Client: We have a nanobody designed against CcmA, the ATP-binding protein of a heme ABC exporter from Nocardiaceae. How does it sit?

Target: MASEILVKGTHVGFSRGSRIVFDNAAFEVSAGQRVGLVGANGSGKTTLMRLICGLLEPATGLVTTFGQRASRMNLESRRKTSLFLGGEASLYGRLTARENIQYFAQLGGMSRSESRNATRSIMSALDITWFADKAIRETSRGMRQRVALARALVHQPELVLLDEPTTGMDVEGVQLFQDLVASEVLRGTAMLISGHNALELTEICDNYWVTSNGTVYPAMRHTLDLLPNLPAADALRQALCGVRFV

Starting nanobody: QVQLQESGGGLVQAGESLRLSCAASGGTFSIVAMGWFRQAPGKEREFVASITWSSGRTYAMDFVKGRFTISRDNSKNTLYLQMNSLKPEDTAVYYCAAVQLRVRGPLRRLNLYWGQGTQVTVSS

The predicted pose of the binder on its target:
Amino acid sequence: MASEILVKGTHVGFSRGSRIVFDNAAFEVSAGQRVGLVGANGSGKTTLMRLICGLLEPATGLVTTFGQRASRMNLESRRKTSLFLGGEASLYGRLTARENIQYFAQLGGMSRSESRNATRSIMSALDITWFADKAIRETSRGMRQRVALARALVHQPELVLLDEPTTGMDVEGVQLFQDLVASEVLRGTAMLISGHNALELTEICDNYWVTSNGTVYPAMRHTLDLLPNLPAADALRQALCGVRFV
Amino acid sequence: QVQLQESGGGLVQAGESLRLSCAASGGTFSIVAMGWFRQAPGKEREFVASITWSSGRTYAMDFVKGRFTISRDNSKNTLYLQMNSLKPEDTAVYYCAAVQLRVRGPLRRLNLYWGQGTQVTVSS
Repeated sequence: MASEILVKGTHVGFSRGSRIVFDNAAFEVSAGQRVGLVGANGSGKTTLMRLICGLLEPATGLVTTFGQRASRMNLESRRKTSLFLGGEASLYGRLTARENIQYFAQLGGMSRSESRNATRSIMSALDITWFADKAIRETSRGMRQRVALARALVHQPELVLLDEPTTGMDVEGVQLFQDLVASEVLRGTAMLISGHNALELTEICDNYWVTSNGTVYPAMRHTLDLLPNLPAADALRQALCGVRFV
Repeated sequence: QVQLQESGGGLVQAGESLRLSCAASGGTFSIVAMGWFRQAPGKEREFVASITWSSGRTYAMDFVKGRFTISRDNSKNTLYLQMNSLKPEDTAVYYCAAVQLRVRGPLRRLNLYWGQGTQVTVSS
């Protein structure tokens, strides 16, 4: 009967120091939904992802993920989520690519044998196998980006938050990522994906959220064509004023 | 909600001009942007040009740059597309589109509305 709502934000407020990031924001993500996140740097994209996965507590309102307050999700629910914040910051530099991926598969609740099988499969999908046994510090930025993505996805989370996941990848890497996201293995995975290149988002996302003016605006693909120079903050601000008077 | 009605299409010869109009009604205070798309037979609908409603800032695709001019008249809630130096390749159904900000409680949605389209045919 119901499309399963995995994430719900209700009257969400959040500030970083004196700077207001969100003021009465609302949003929903349903199971299997692929949402492209667009907005200017500093408009709250990363903050939103951290609120959804429970790394930040809203100052006002409520964020629920898997039906629980996101900041207080139990271990089982936290294992169903994954957050990728671009770059290599969380990879273990002295471990190999294989070891980084397999360790996180186990943290995601997989047995030792399940993690080995899942690691093998995702390394093949992202063309990691040929450097799987190199230490991460010996790999290029694009290679590390592939490993970080594999690590985020290896345990097949139900909800994935990807902040600029293709930054630093070559054309082949971007294609492998898009193919993986579209694959049967991840068909049921809900995703919130930000990106620098709008074309990349339109290839893999079916819905969009615009972050601007302290809130979140759900939008459709062709809506973005009409607002080609993001952020469209002035246009959205003016429209908000009009709604109040209408 | 927002209703869009295109007019001004027709049959013209290459090199001639046409002016398309799109009248918007319903809820127009919350329109964020309006624009034109076109769809040639057998092809996907493609973006042509847009204008942000409050500021009047315009954007257009390179293929029509210098030939097409988008404008609006806020007092009439009407969008225009002046199409000069028309080519047979410009033959298509032209669609008006509008983005409206809808607010229902805490939810702020960017709803997209389409007109029914107007045929432009350019003969050589």

Consultant: All structures and binding effects here are computed, with nothing measured. Numbering is sequential along each chain, not by an antibody scheme. The nanobody mainly covers the target's C-terminal region. Its CDR3 lies along the target strand carrying Tyr217 and Pro218, its framework aromatics meet the target helix bearing His222, Asp225 and Leu226, and CDR1 and CDR2 reach the region from target Leu227 to Gly242.

Client: What happens with p.Ser54Tyr and p.Leu110Asn?

Consultant: Predicted affinity falls sharply, and no reliable pose emerges. In the parent sequence, CDR2's Ser54 touches target Gln238. CDR3's Leu110 nestles among target Tyr217, Ala219, Thr223 and Leu236, with a backbone hydrogen bond to Pro218. Polar asparagine probably suits that greasy pocket poorly, though the tyrosine may contribute.

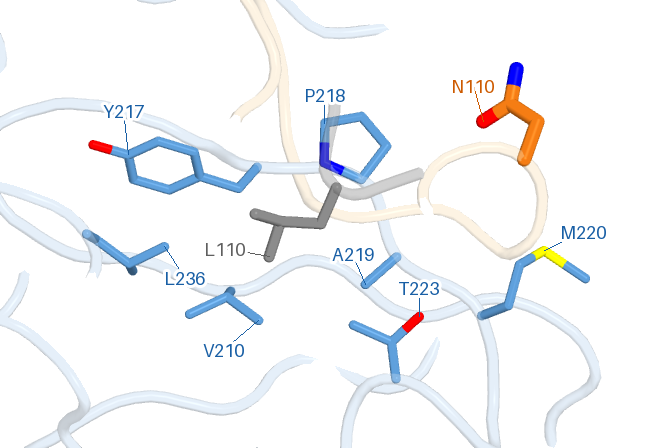
Close-up of p.Leu110Asn, with the old side chain gray, the new one orange, and target residues including Tyr217, Pro218 and Leu236 blue. In every panel, a dashed line is a polar contact in that particular model; the discussion ignores those that don't recur across predictions.

Client: And p.Ser50Leu with p.Leu101Phe?

Consultant: A large fall in predicted affinity, with the placement uncertain. Ser50 in CDR2 sits against target Leu226, and Leu101 in CDR3 against target Tyr217, Ala239 and Leu240. Both replacements add bulk where the surfaces already meet, so crowding at either is plausible.

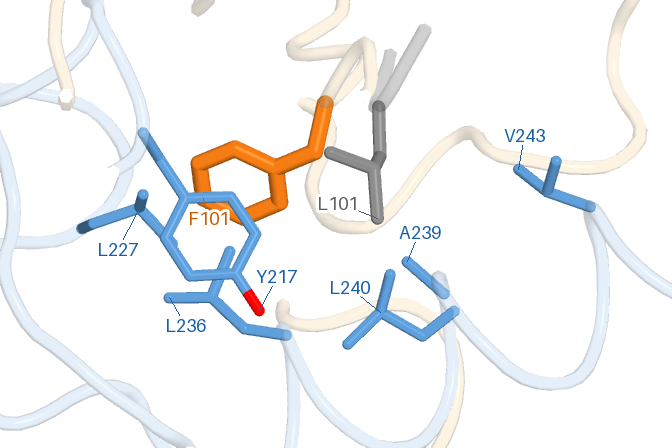
The p.Leu101Phe edit near target Tyr217, Ala239 and Leu240.

Client: What about p.Ser30Ala, p.Leu107Trp and p.Arg108Ile?

Consultant: Predicted affinity falls a long way, and the complex is poorly defined. Ser30 in CDR1 only grazes target Ala239. In CDR3, Leu107 rests on target Ala26, and Arg108 on target Thr215 and Tyr217. Tryptophan may be too big, or isoleucine too short to replace arginine.

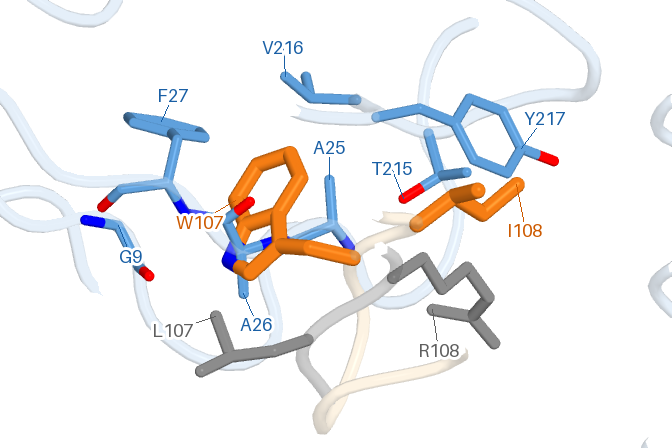
The p.Leu107Trp and p.Arg108Ile edits beside target Ala26, Thr215 and Tyr217.

Client: How do p.Tyr59Thr, p.Val99Trp and p.Arg109Trp fare?

Consultant: Predicted affinity falls steeply, leaving no dependable pose. CDR2's Tyr59 lies on target Pro228, CDR3's Val99 meets target Thr223 and Leu226, and Arg109 brushes target Pro218. Losing an aromatic ring against proline could hurt, as could forcing tryptophan against the helix.

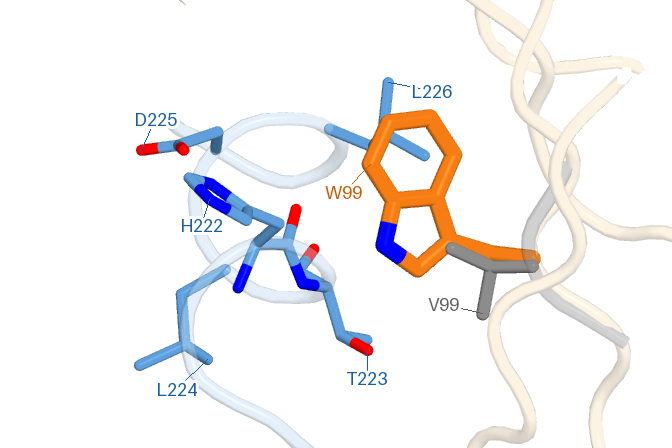
The p.Val99Trp edit with target His222, Thr223 and Leu226.

Client: What do p.Leu107Ile and p.Asn111His do?

Consultant: Predicted affinity rises, and this variant becomes the parent sequence. Ile107 keeps leucine's contact with target Ala26 and adds target Pro218, while position 111 has no lasting contact before or after. Nearby, binder Pro106 loses target His11, and binder Arg108 loses target Thr215. Isoleucine's branching may fit the strand better, but the edits cannot be credited separately.

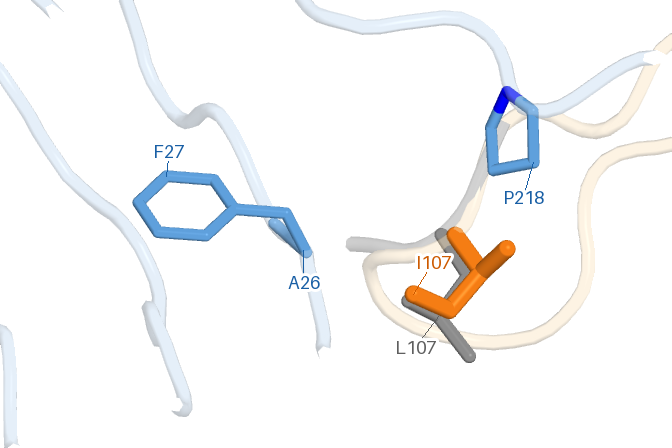
The p.Leu107Ile edit among target Ala26, Phe27 and Pro218.

Client: How about p.Ser50Phe, p.Ala97Phe and p.Leu110Ile?

Consultant: There is a steep fall in predicted affinity, without a trustworthy pose. Ser50 touches target Leu226, and Ala97, at the base of CDR3, just reaches it, so phenylalanines might crowd that spot. Isoleucine at 110 stays hydrophobic but branches nearer the backbone, which may spoil the pocket fit.

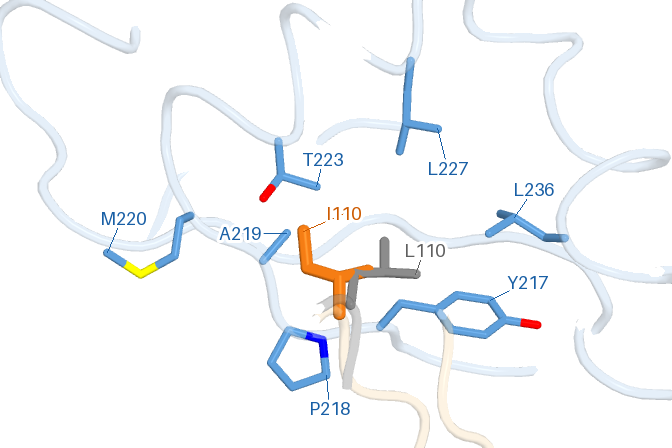
The p.Leu110Ile edit facing target Tyr217, Thr223 and Leu236.

Client: And p.Ser30Ile, p.Arg57Ile and p.Leu110Phe?

Consultant: Predicted affinity falls heavily, and the nanobody has no settled placement. Ser30 only skims target Ala239 and Val243, as CDR2's Arg57 does target Asn229 and Pro231. Leu110 is far more engaged, so the likelier cause is a ring too large for its pocket.

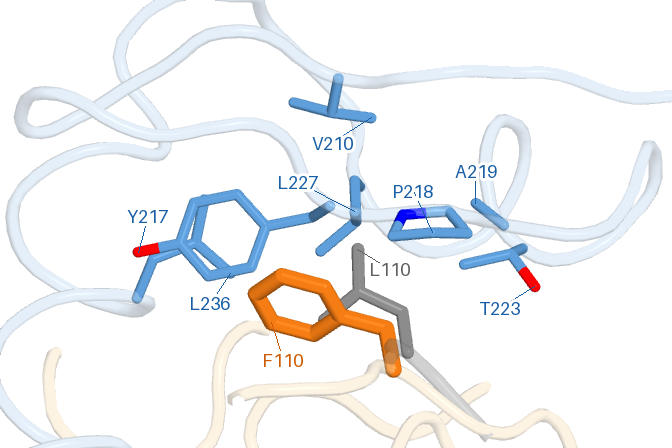
The p.Leu110Phe edit amid target Tyr217, Ala219 and Leu236.

Client: What comes of p.Phe29Met with p.Leu110Ile?

Consultant: Predicted affinity again falls far, with the pose unresolved. CDR1's Phe29 lies against target Phe245 in this parent sequence, and methionine gives up that aromatic pairing. Still, the recurrence of Ile110 suggests that the pocket cares about shape as well as hydrophobicity.

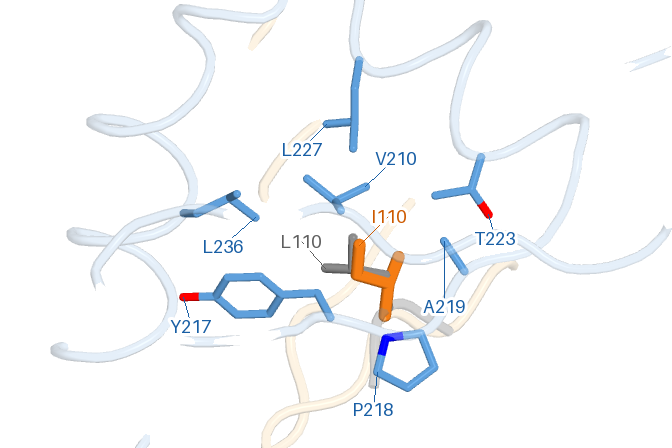
The p.Leu110Ile edit with target Val210, Tyr217 and Pro218.

Client: What about p.Ala97Tyr and p.Ala98Ile?

Consultant: The fall in predicted affinity is large, and no convincing complex forms. Both alanines sit at the base of CDR3, only just reaching target Leu226. Larger side chains may collide with the helix or disturb the nanobody's own packing, so a light contact need not mean spare room.

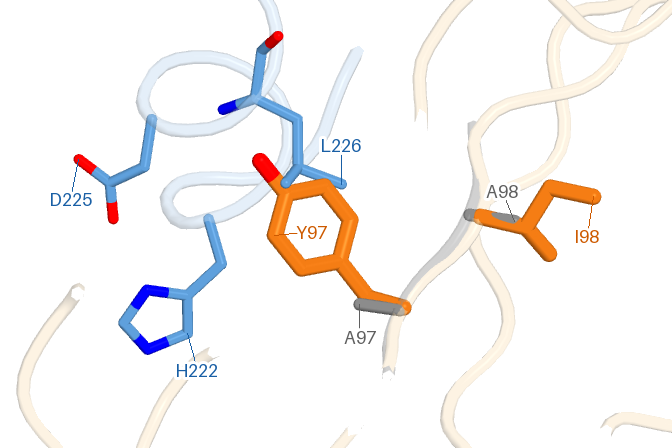
The p.Ala97Tyr and p.Ala98Ile edits near target His222, Asp225 and Leu226.

Client: And p.Phe29Ser with p.Val32Ile?

Consultant: Predicted affinity rises, so both edits enter the parent sequence. Ser29 gives up phenylalanine's contact with target Phe245 and finds no steady replacement. Also in CDR1, Ile32 keeps target Leu227 and trades Leu236 for Ala239. Its extra carbon may fill this hydrophobic patch better, though that effect is not isolated.

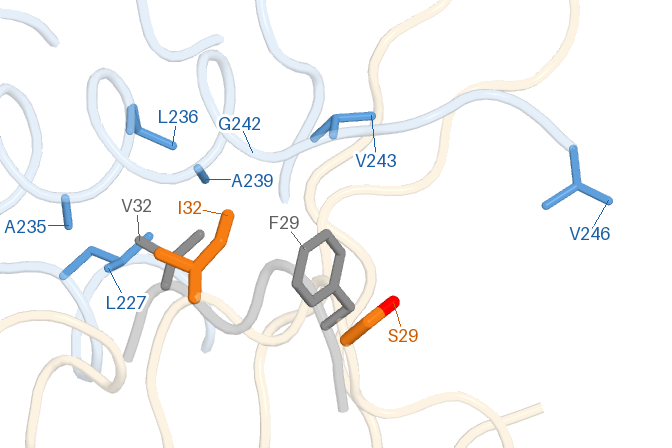
The p.Phe29Ser and p.Val32Ile edits around target Leu227, Leu236 and Ala239.

Client: How do p.Leu101Arg and p.Leu110Tyr fare?

Consultant: Predicted affinity falls markedly, with no credible pose. Both leucines lean on target Tyr217, and Leu110's pocket now includes target Val210. Arginine brings charge to a hydrophobic surface and tyrosine brings bulk and a hydroxyl, so either could be responsible.

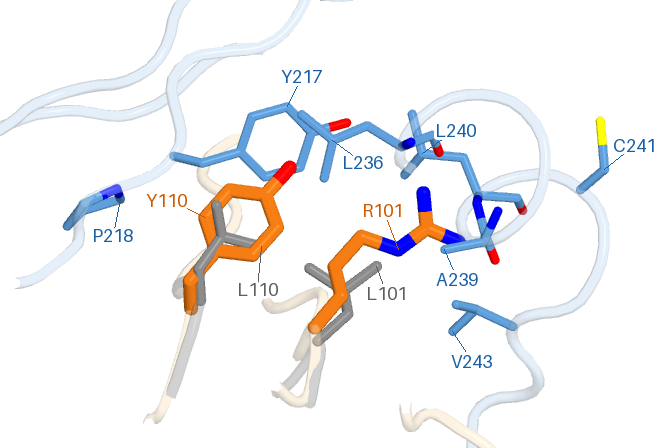
The p.Leu101Arg and p.Leu110Tyr edits beside target Tyr217, Leu236 and Leu240.

Client: What happens with p.Ser29Phe, p.Arg102Val and p.Val103Met?

Consultant: Predicted affinity rises, making this the new parent sequence. The restored Phe29 meets target Arg244, where serine had no steady partner. In CDR3, Val102 grazes target Val246, whereas arginine made no lasting contact, and Met103 keeps valine's contact with target Phe245. Binder Leu112 also gains target Met220. Better nonpolar coverage of the target's tail may explain the gain. Since variants improve both on removing and on restoring Phe29, its own contribution is unclear.

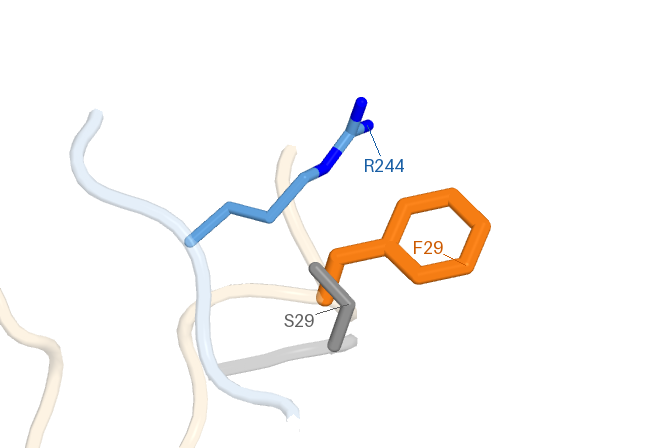
The p.Ser29Phe edit next to target Arg244.

Client: And p.Leu110Ile, p.His111Tyr and p.Leu112His?

Consultant: A sharp fall in predicted affinity follows, and the placement is unreliable. Leu110 now also hydrogen-bonds through its backbone to target Thr223. His111 touches target Met220, and Leu112 lies on target Met220 and His222. Ile110 is again suspect, although a more polar residue at 112 could also weaken packing.

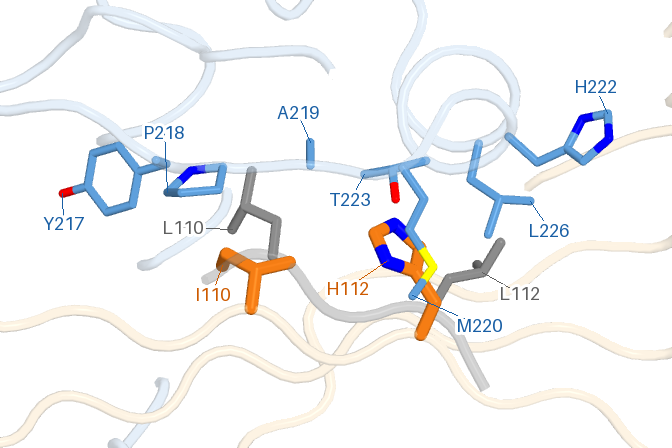
The p.Leu110Ile and p.Leu112His edits near target Tyr217, Met220 and His222.

Client: What about p.Leu101Tyr, p.Ile107Val and p.Leu112Phe?

Consultant: Predicted affinity falls greatly, with no well-defined complex. Leu101 is by now surrounded by target Tyr217, Leu240, Val243 and Phe245, with a backbone hydrogen bond to Val246, so tyrosine may not fit. Valine would shorten Ile107's reach across target Ala26, Phe27, Glu28 and Pro218, while phenylalanine might crowd target Met220 and His222.

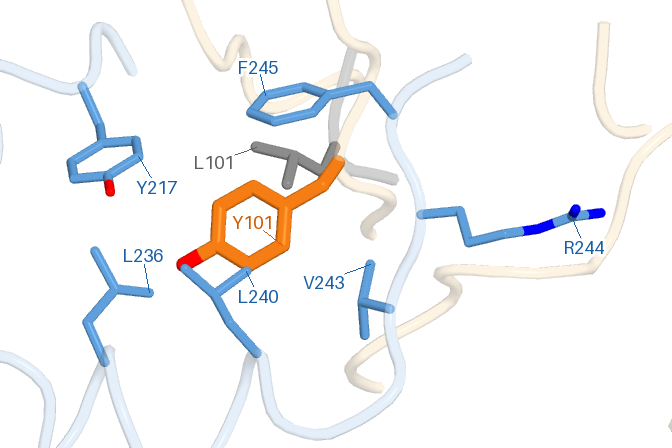
The p.Leu101Tyr edit among target Tyr217, Leu240, Val243 and Phe245.

Client: Which design is best overall?

Consultant: The one carrying p.Val32Ile, p.Arg102Val, p.Val103Met, p.Leu107Ile and p.Asn111His. Its predicted affinity is far above the starting design's, and its interface is modelled with confidence.

Final nanobody: QVQLQESGGGLVQAGESLRLSCAASGGTFSIIAMGWFRQAPGKEREFVASITWSSGRTYAMDFVKGRFTISRDNSKNTLYLQMNSLKPEDTAVYYCAAVQLVMRGPIRRLHLYWGQGTQVTVSS

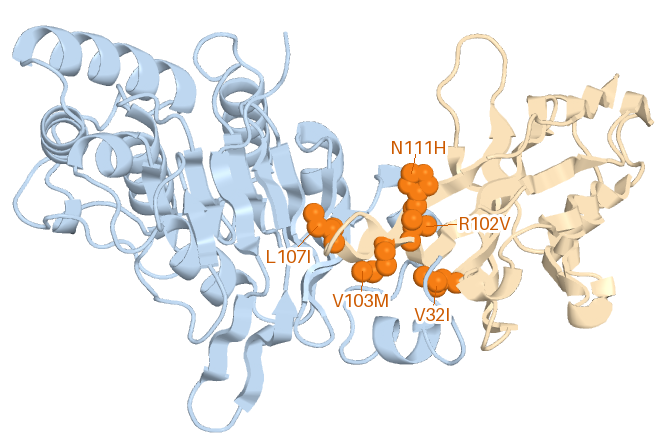
The whole final complex, with the target pale blue, the binder pale orange, and side chains that differ from the start as orange spheres.

Client: So what does this target want from a binder?

Consultant: The predictions favor closely fitted aliphatic side chains. Keep leucine at binder position 110, in the pocket of target Tyr217, Ala219, Thr223 and Leu236 with its backbone paired to Pro218, and at 101, against the target's hydrophobic tail. Isoleucine appears to suit binder position 107, over target Ala26 and Pro218, and position 32, by target Leu227 and Ala239.

Against the target's His222 to Leu226 helix, the favored design retains framework Phe37, Phe47 and Trp114, along with Leu112 and compact residues at 50, 97, 98 and 99. Polar contacts supplement this packing: binder Glu44 forms a salt bridge with target Arg221, while binder Tyr59 and Arg108 hydrogen-bond to target Asn229 and Thr215, respectively.

Because every variant combines edits, these preferences are inferences. They argue for avoiding added bulk against the helix and any aromatic, polar or differently branched replacement for the nanobody's Leu101 and Leu110, and for making modest changes around that core.